A helical minibinder against a Streptomyces NIPSNAP family protein

The target was a NIPSNAP family containing protein from Streptomyces. Its binding site combined strands with neighboring helices and presented a mixture of charged, aromatic and aliphatic side chains.

Target sequence: MLYLGYTFEATEYAHGHLDDFWLWMEKREPWFYQDLEMVRCTMWHVETRDSALHINHYVEFDDEQALAEYRTAIAEKSADPSWEERRLQQDVWYRIIARSIHYSPPVALGFQGRG

Starting binder, 94 residues: SNLVINIILDQVYLLLEELEDSDYKGEDYVEDVVQKAIDMLQKYGGDNPEAVKEAIEEIREAGKFAIKMAKIYKELREELLKKLEKEYGSEIKQ

Structure prediction before any mutation:
Amino acid sequence: MLYLGYTFEATEYAHGHLDDFWLWMEKREPWFYQDLEMVRCTMWHVETRDSALHINHYVEFDDEQALAEYRTAIAEKSADPSWEERRLQQDVWYRIIARSIHYSPPVALGFQGRG
Amino acid sequence: SNLVINIILDQVYLLLEELEDSDYKGEDYVEDVVQKAIDMLQKYGGDNPEAVKEAIEEIREAGKFAIKMAKIYKELREELLKKLEKEYGSEIKQ
């Protein structure tokens, strides 16, 4: 498994309009990931840091081939100015302050305590 | 070594993505990312020179594309941000 990780920091506008921000986010995700079948799933976690709302977002892929397909698909969408214009609406709501890539370990790890 | 090549390529694409979504870091940033990745490929890319050469070529092309797209995105972003400030600034004042 491979994971693209993002940390978003909410803007001042988002902090002043939190209900609208979360409504926008809820509509954002199905639009962004529409037809991206190489994406296995996503994950979202919220934290507060330095008096600002931070969101950790992860995108899971089966392997390097799925990730390469994703990069190609996003590049194709980004070539469409109207898609890119909608993508850039995120600048109203958050900044991407960190990016990471993660790999599953080569051994079985993942404790499950509650069966 | 194919694993190491893939990790280096993944890191390049991750670092170049910053040109699309945050403050523009410029051509100097791209040149630094590309050169460091080439250095790592030559040191750690393994014993298949054709695989290393192909990876270096891919990184150079990714860098050229990123610079080209960053210039386009900068102009589009400036226009879009003006529209958004009018729309959302008006709503804030009300």

The binder's first helix lay against target strand residues Y6, R99, I101 and Y103 and helical residues E64 and R71. Its third helix followed the target's helical surface from S78 to V92. All structures and outcomes described here were computed, and none was checked by experiment. Each variant was compared with the parent, meaning the best design up to that point.

Binder N6->R + Y73->N left predicted binding essentially unchanged, and the parent was kept. In the first helix, arginine rested against target E64 as asparagine had. In the third, the small N73 only grazed target S78 and E84, where the tyrosine had packed, suggesting that the ring was dispensable.

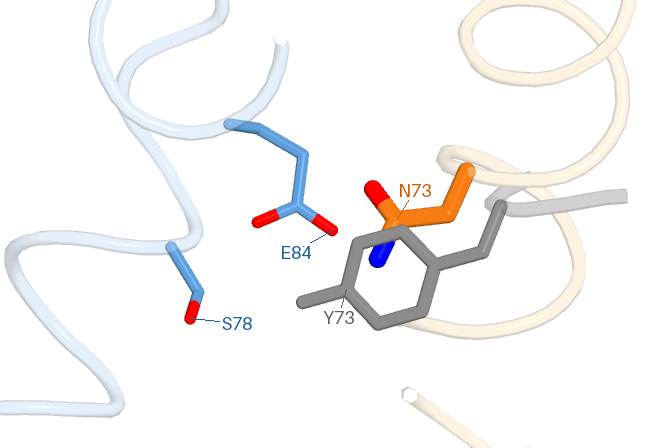
Binder Y73->N beside target S78 and E84, with the old side chain in gray, the new one in orange and target residues in blue. Throughout, dashed lines are the polar contacts of just the one model drawn; a bond that most other predictions lack is treated as absent in the text.

D21->V + L80->F was predicted to be severely damaging. In the parent, binder D21 formed a salt bridge with target R99, and binder L80 lay against target E85 and L88. The variant could not be placed reliably on the target. Loss of the charge pair or crowding by the phenyl ring could each have been responsible.

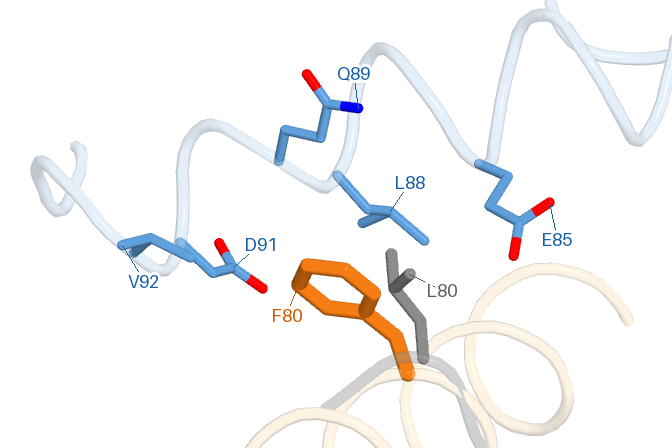
Binder L80->F with target E85, L88, Q89, D91 and V92.

With D10->N + E18->Y, computed binding went down sharply. Binder D10 had touched target I101 and hydrogen-bonded to target Y103, while binder E18 had rested on target R99. The modelled complex was too uncertain to assign new contacts, but removing acids from the first helix may have weakened its attraction to the nearby target arginines.

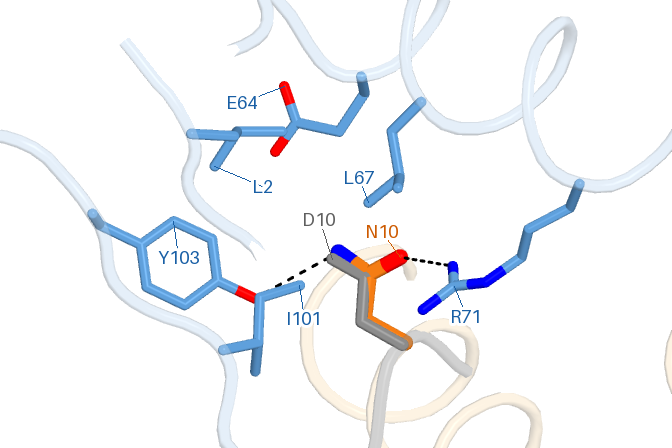
Binder D10->N among target E64, R71, I101 and Y103.

L80->M + S90->V was favored by the calculation and became the parent. The flexible methionine kept the leucine's contacts with target E85 and L88 and also reached P81 and E84. In the binder's terminal loop, V90 settled against target Y13, which binder I92 no longer touched, whereas serine had lacked a steady partner. Better nonpolar packing at either position could explain the gain.

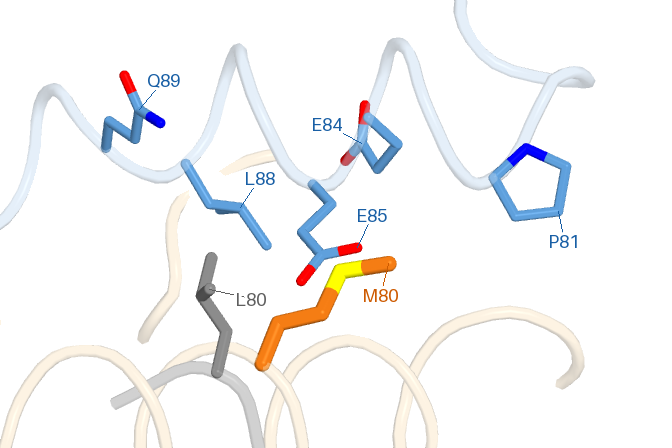
Binder L80->M with target P81, E84, E85 and L88.

Predicted affinity decreased with N2->L + M80->L. Binder position 2 made no lasting target contact in either form, and the restored leucine at 80 lost target P81 while retaining E84, E85 and L88. This hinted that methionine's reach was useful in this parent, although an indirect effect of position 2 could not be excluded.

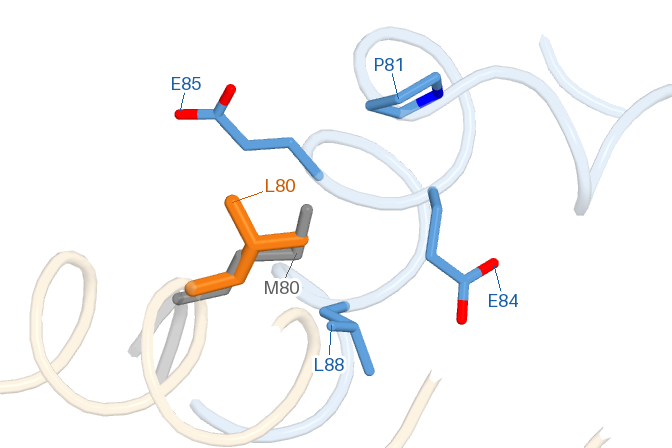
Binder M80->L with target P81, E84, E85 and L88.

Q11->V + L76->Y reduced predicted binding. Binder Q11 had brushed target I101, a contact that valine did not sustain. In the third helix, L76 had sat against target P81, which tyrosine hardly reached despite its size, and a salt bridge from binder R77 to target E84 disappeared. The rigid ring may have fitted this surface less well.

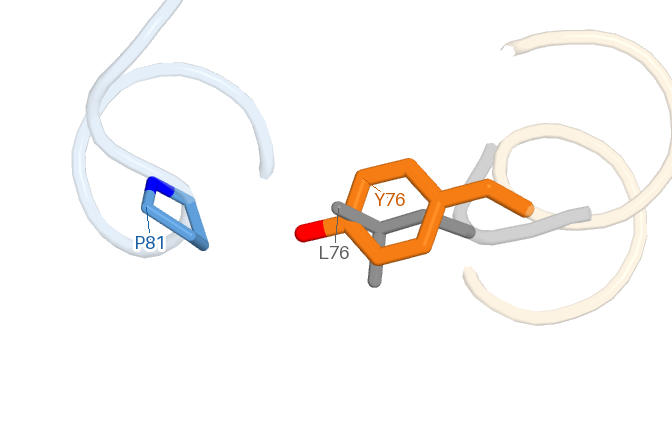
Binder L76->Y near target P81.

K53->A + L81->H was predicted to be advantageous, and both substitutions were carried forward. Binder position 53 had no steady target contact before or after. Binder L81 had lain against target L88 and D91, and histidine gave up the former while hydrogen-bonding to the latter. A polar partner plausibly suited that carboxylate better than a hydrocarbon did, although its contribution was not separated from that of A53.

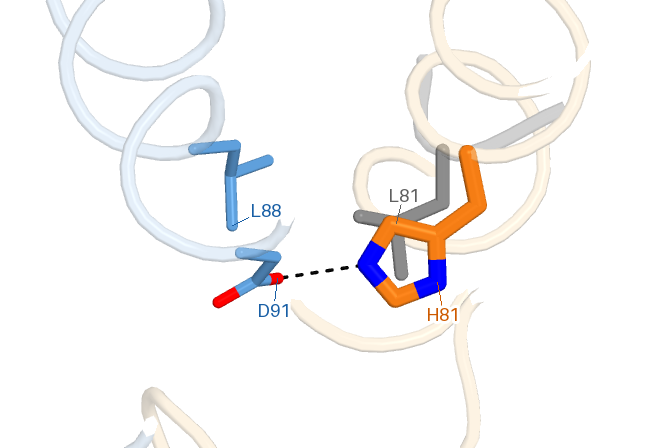
Binder L81->H beside target L88 and D91.

E20->N + L76->I was predicted to be tolerated, without displacing the parent. Binder position 20 kept its hydrogen bond to target R87, and because that bond involved backbone, it may have depended little on the exact side chain. At binder position 76, isoleucine retained the leucine's contact with target E84 but lost E85.

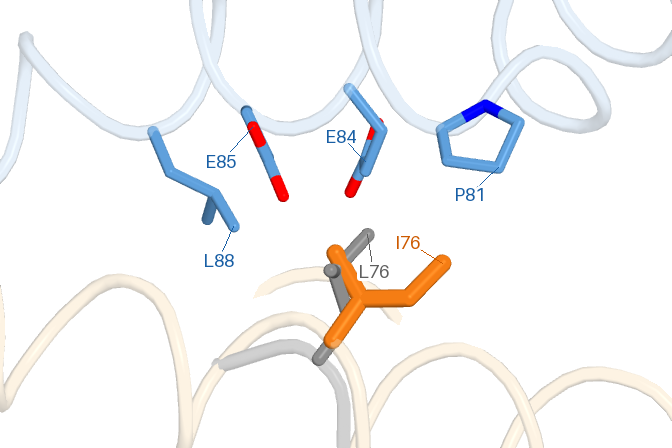
Binder L76->I with target P81, E84, E85 and L88.

The calculation strongly disfavored L14->Y + L76->K. Binder L14 had fitted against target R99, S100 and I101. Tyrosine left I101, extended to target L4 and Y6, and hydrogen-bonded to the backbone of target G5 and S100. Meanwhile, binder N6 and E17 lost packing against target E64 and Y6, respectively, and binder K76 gave up target E84 and E85 for a faint touch on L88. The ring's new contacts may have come at the expense of the seating of the helix.

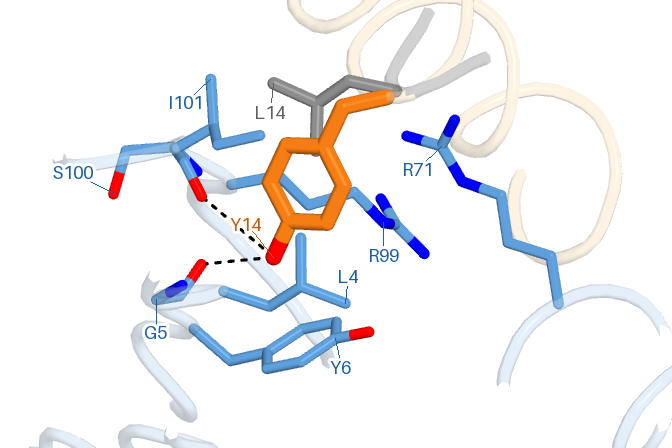
Binder L14->Y with target L4, G5, Y6, R99, S100 and I101.

Computed binding held about level with N6->Y + Y73->R, so the parent stood. The binder's new tyrosine leaned on target E64 as asparagine had. At binder position 73, arginine exchanged packing against target S78 and E84 for a hydrogen bond to S78. Both positions appeared to accept quite different side chains.

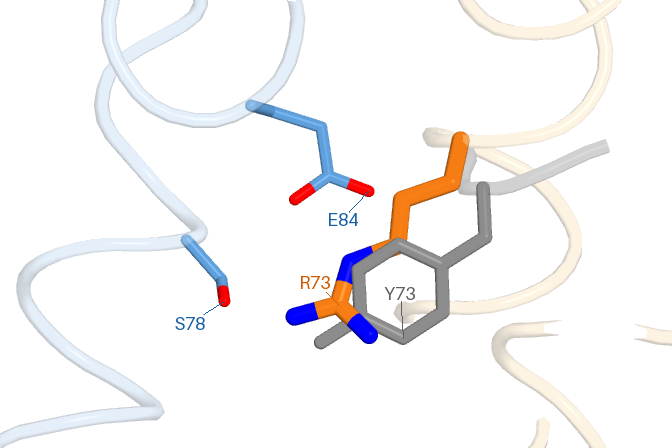
Binder Y73->R beside target S78 and E84.

L14->F + E17->Q brought a large decrease in predicted affinity. Like tyrosine, phenylalanine at binder position 14 left target I101 and reached L4 and Y6. Binder E17 had made a hydrogen bond to target Y6 and a salt bridge to target R99, whereas neutral glutamine merely rested on R99. Binder D10 and Y13 also lost interactions with target R71. Excess bulk at 14 and the missing charge at 17 were both plausible causes.

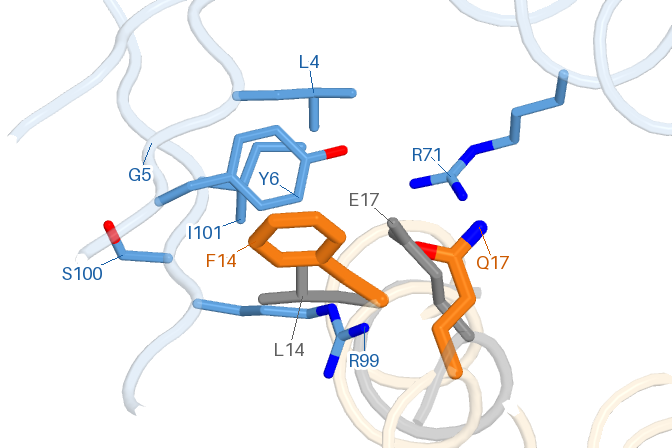
Binder L14->F + E17->Q with target L4, Y6, R71, R99 and I101.

For Y13->R + E20->G, predicted binding was greatly reduced. Binder Y13 had lain against target R71, and arginine kept that contact while bringing like charges together. Glycine at binder position 20 lost the hydrogen bond to target R87, and binder E17 abandoned target Y6 and switched its salt bridge from target R99 to R71. Charge repulsion and glycine's low helix propensity may both have unsettled the first helix.

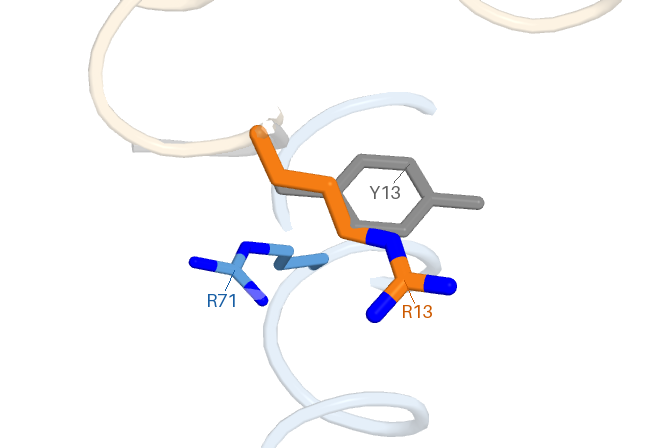
Binder Y13->R next to target R71.

E20->D + Y73->F made little difference to computed binding and was not retained. The shorter acid at binder position 20 preserved the backbone hydrogen bond with target R87. Phenylalanine at 73 stayed on target S78 and traded E84 for A79 and P81, apparently an even exchange.

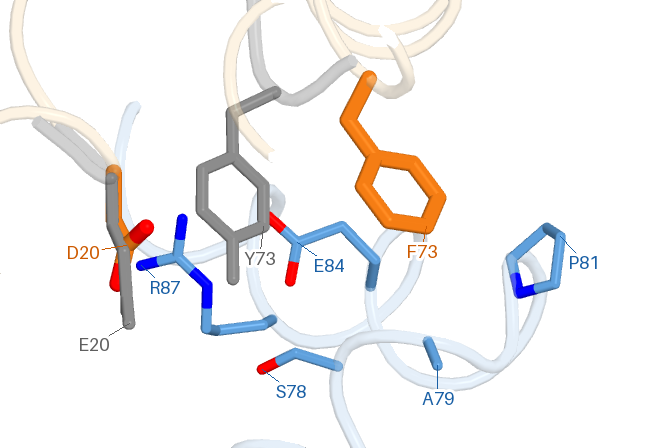
Binder E20->D + Y73->F with target S78, A79, P81, E84 and R87.

Y73->R + M80->L was predicted to be tolerated, and the parent remained. Binder R73 replaced the tyrosine's packing with a salt bridge to target E84, but also approached the like charge of target R87. At binder position 80, leucine touched target E85 and L88 just as methionine did in this parent. Any advantage of methionine therefore seemed to depend on its surroundings.

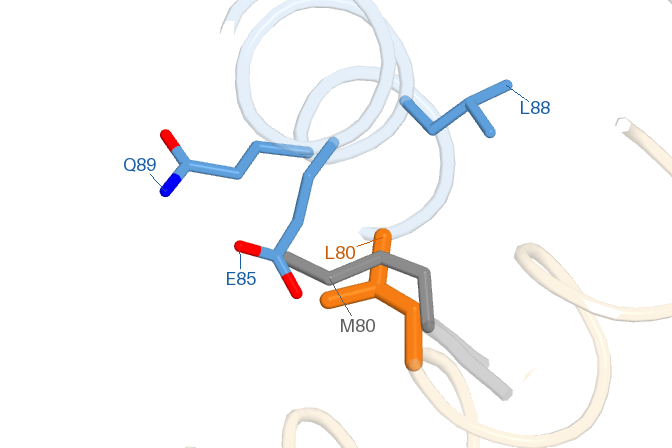
Binder M80->L with target E85, L88 and Q89.

Computed binding fell steeply with E18->F + K83->N. Binder E18 had lain along target R99, but phenylalanine found no steady partner, while binder position 83 only skimmed target E85 in either form. Binder L14 also lost target I101, and binder E17 lost target Y6. Together with the earlier tyrosine variant at 18, this suggested that an aromatic ring was a poor replacement for the acid beside R99.

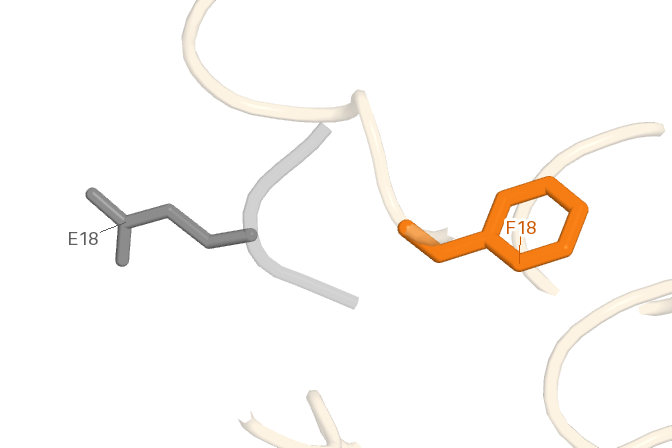
Binder E18->F, with the old binder laid onto the new pose and no target residue near enough to be drawn.

With Y73->K + K93->Q, predicted binding improved, and this variant became the parent. Binder K73 gave up the tyrosine's contact with target E84 but stayed against target S78 and added a hydrogen bond to it, while binder L76 regained target P81. Binder position 93 only grazed target R95 in either form. The lysine's fit may have helped, as may the removal of a positive charge near R95, but the contacts did not settle which mattered.

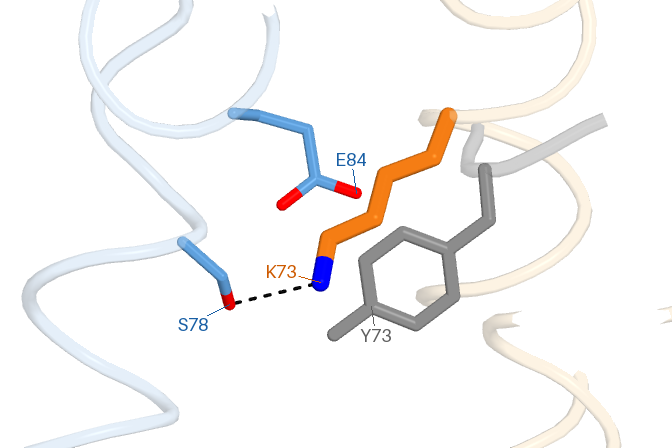
Binder Y73->K beside target S78 and E84.

D10->N + Y13->I was heavily disfavored by the calculation. Binder D10 had formed a salt bridge with target R71 despite lying near the acidic target E64. Asparagine hydrogen-bonded to target E64, R71 and Y103 but could not supply the charge pair. Binder I13 still touched R71, yet binder E17 lost target Y6 and binder N6 lost target E64. A beta-branched residue in place of the flat ring may have compounded the loss of charge.

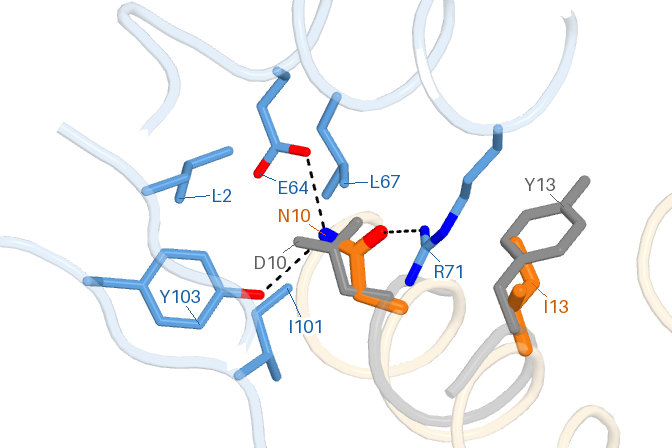
Binder D10->N + Y13->I among target E64, R71, I101 and Y103.

Predicted affinity decreased with D10->N + K73->R. Binder N10 again replaced the salt bridge to target R71 with hydrogen bonding, and binder L14 slipped off target I101. Binder R73 kept the hydrogen bond to target S78 and paired with target E84, though close to the positive target R87. Since arginine at 73 had been tolerated in other variants, loss of the aspartate was the likelier cause, although giving up lysine may also have contributed.

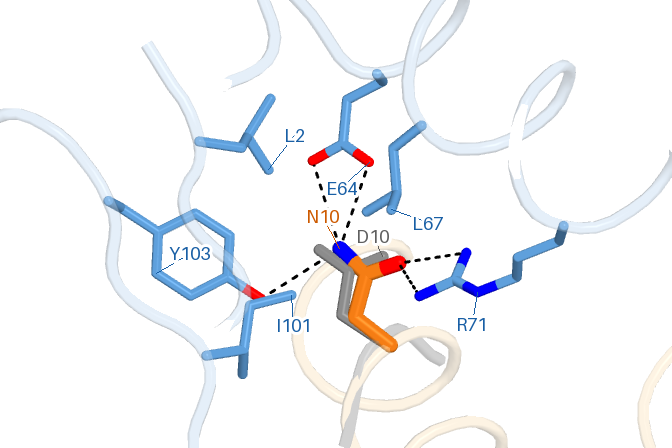
Binder D10->N with target E64, L67, R71, I101 and Y103.

The best design overall carried K53->A + Y73->K + L80->M + L81->H + S90->V + K93->Q. Its predicted binding was greatly improved over the start, and its interface was modelled with confidence.

Final binder: SNLVINIILDQVYLLLEELEDSDYKGEDYVEDVVQKAIDMLQKYGGDNPEAVAEAIEEIREAGKFAIKMAKIKKELREEMHKKLEKEYGVEIQQ

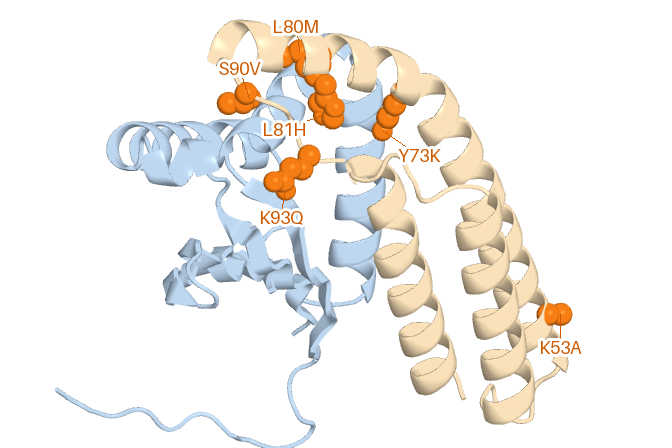
The whole final complex, with the target in pale blue, the binder in pale orange and side chains that differ from the start as orange spheres.

Because substitutions came in pairs, the preferences of single positions remained inferences. On the binder's first helix, the predictions favored acids at 10, 17, 18 and 21 facing target R71, R87 and R99, with binder D10 and E17 also hydrogen-bonding to target Y103 and Y6, respectively. They favored tyrosine at binder position 13 against target R71, and leucine at 14 on the target strand from R99 to I101. Variants that neutralized those acids, placed aromatic rings at 14 or 18, replaced the tyrosine at 13 or put glycine at 20 were all disfavored.

The third helix and terminal loop offered more room for change. There the predictions favored an aliphatic side chain at binder position 76, methionine or in some settings leucine at 80 against target E85 and L88, a hydrogen-bonding histidine at 81 for target D91, and valine at 90 against target Y13. Binder position 73 accepted varied side chains, with lysine beside target S78 in the best design. Tyrosine or lysine at 76 and phenylalanine at 80 appeared only in variants with reduced predicted binding.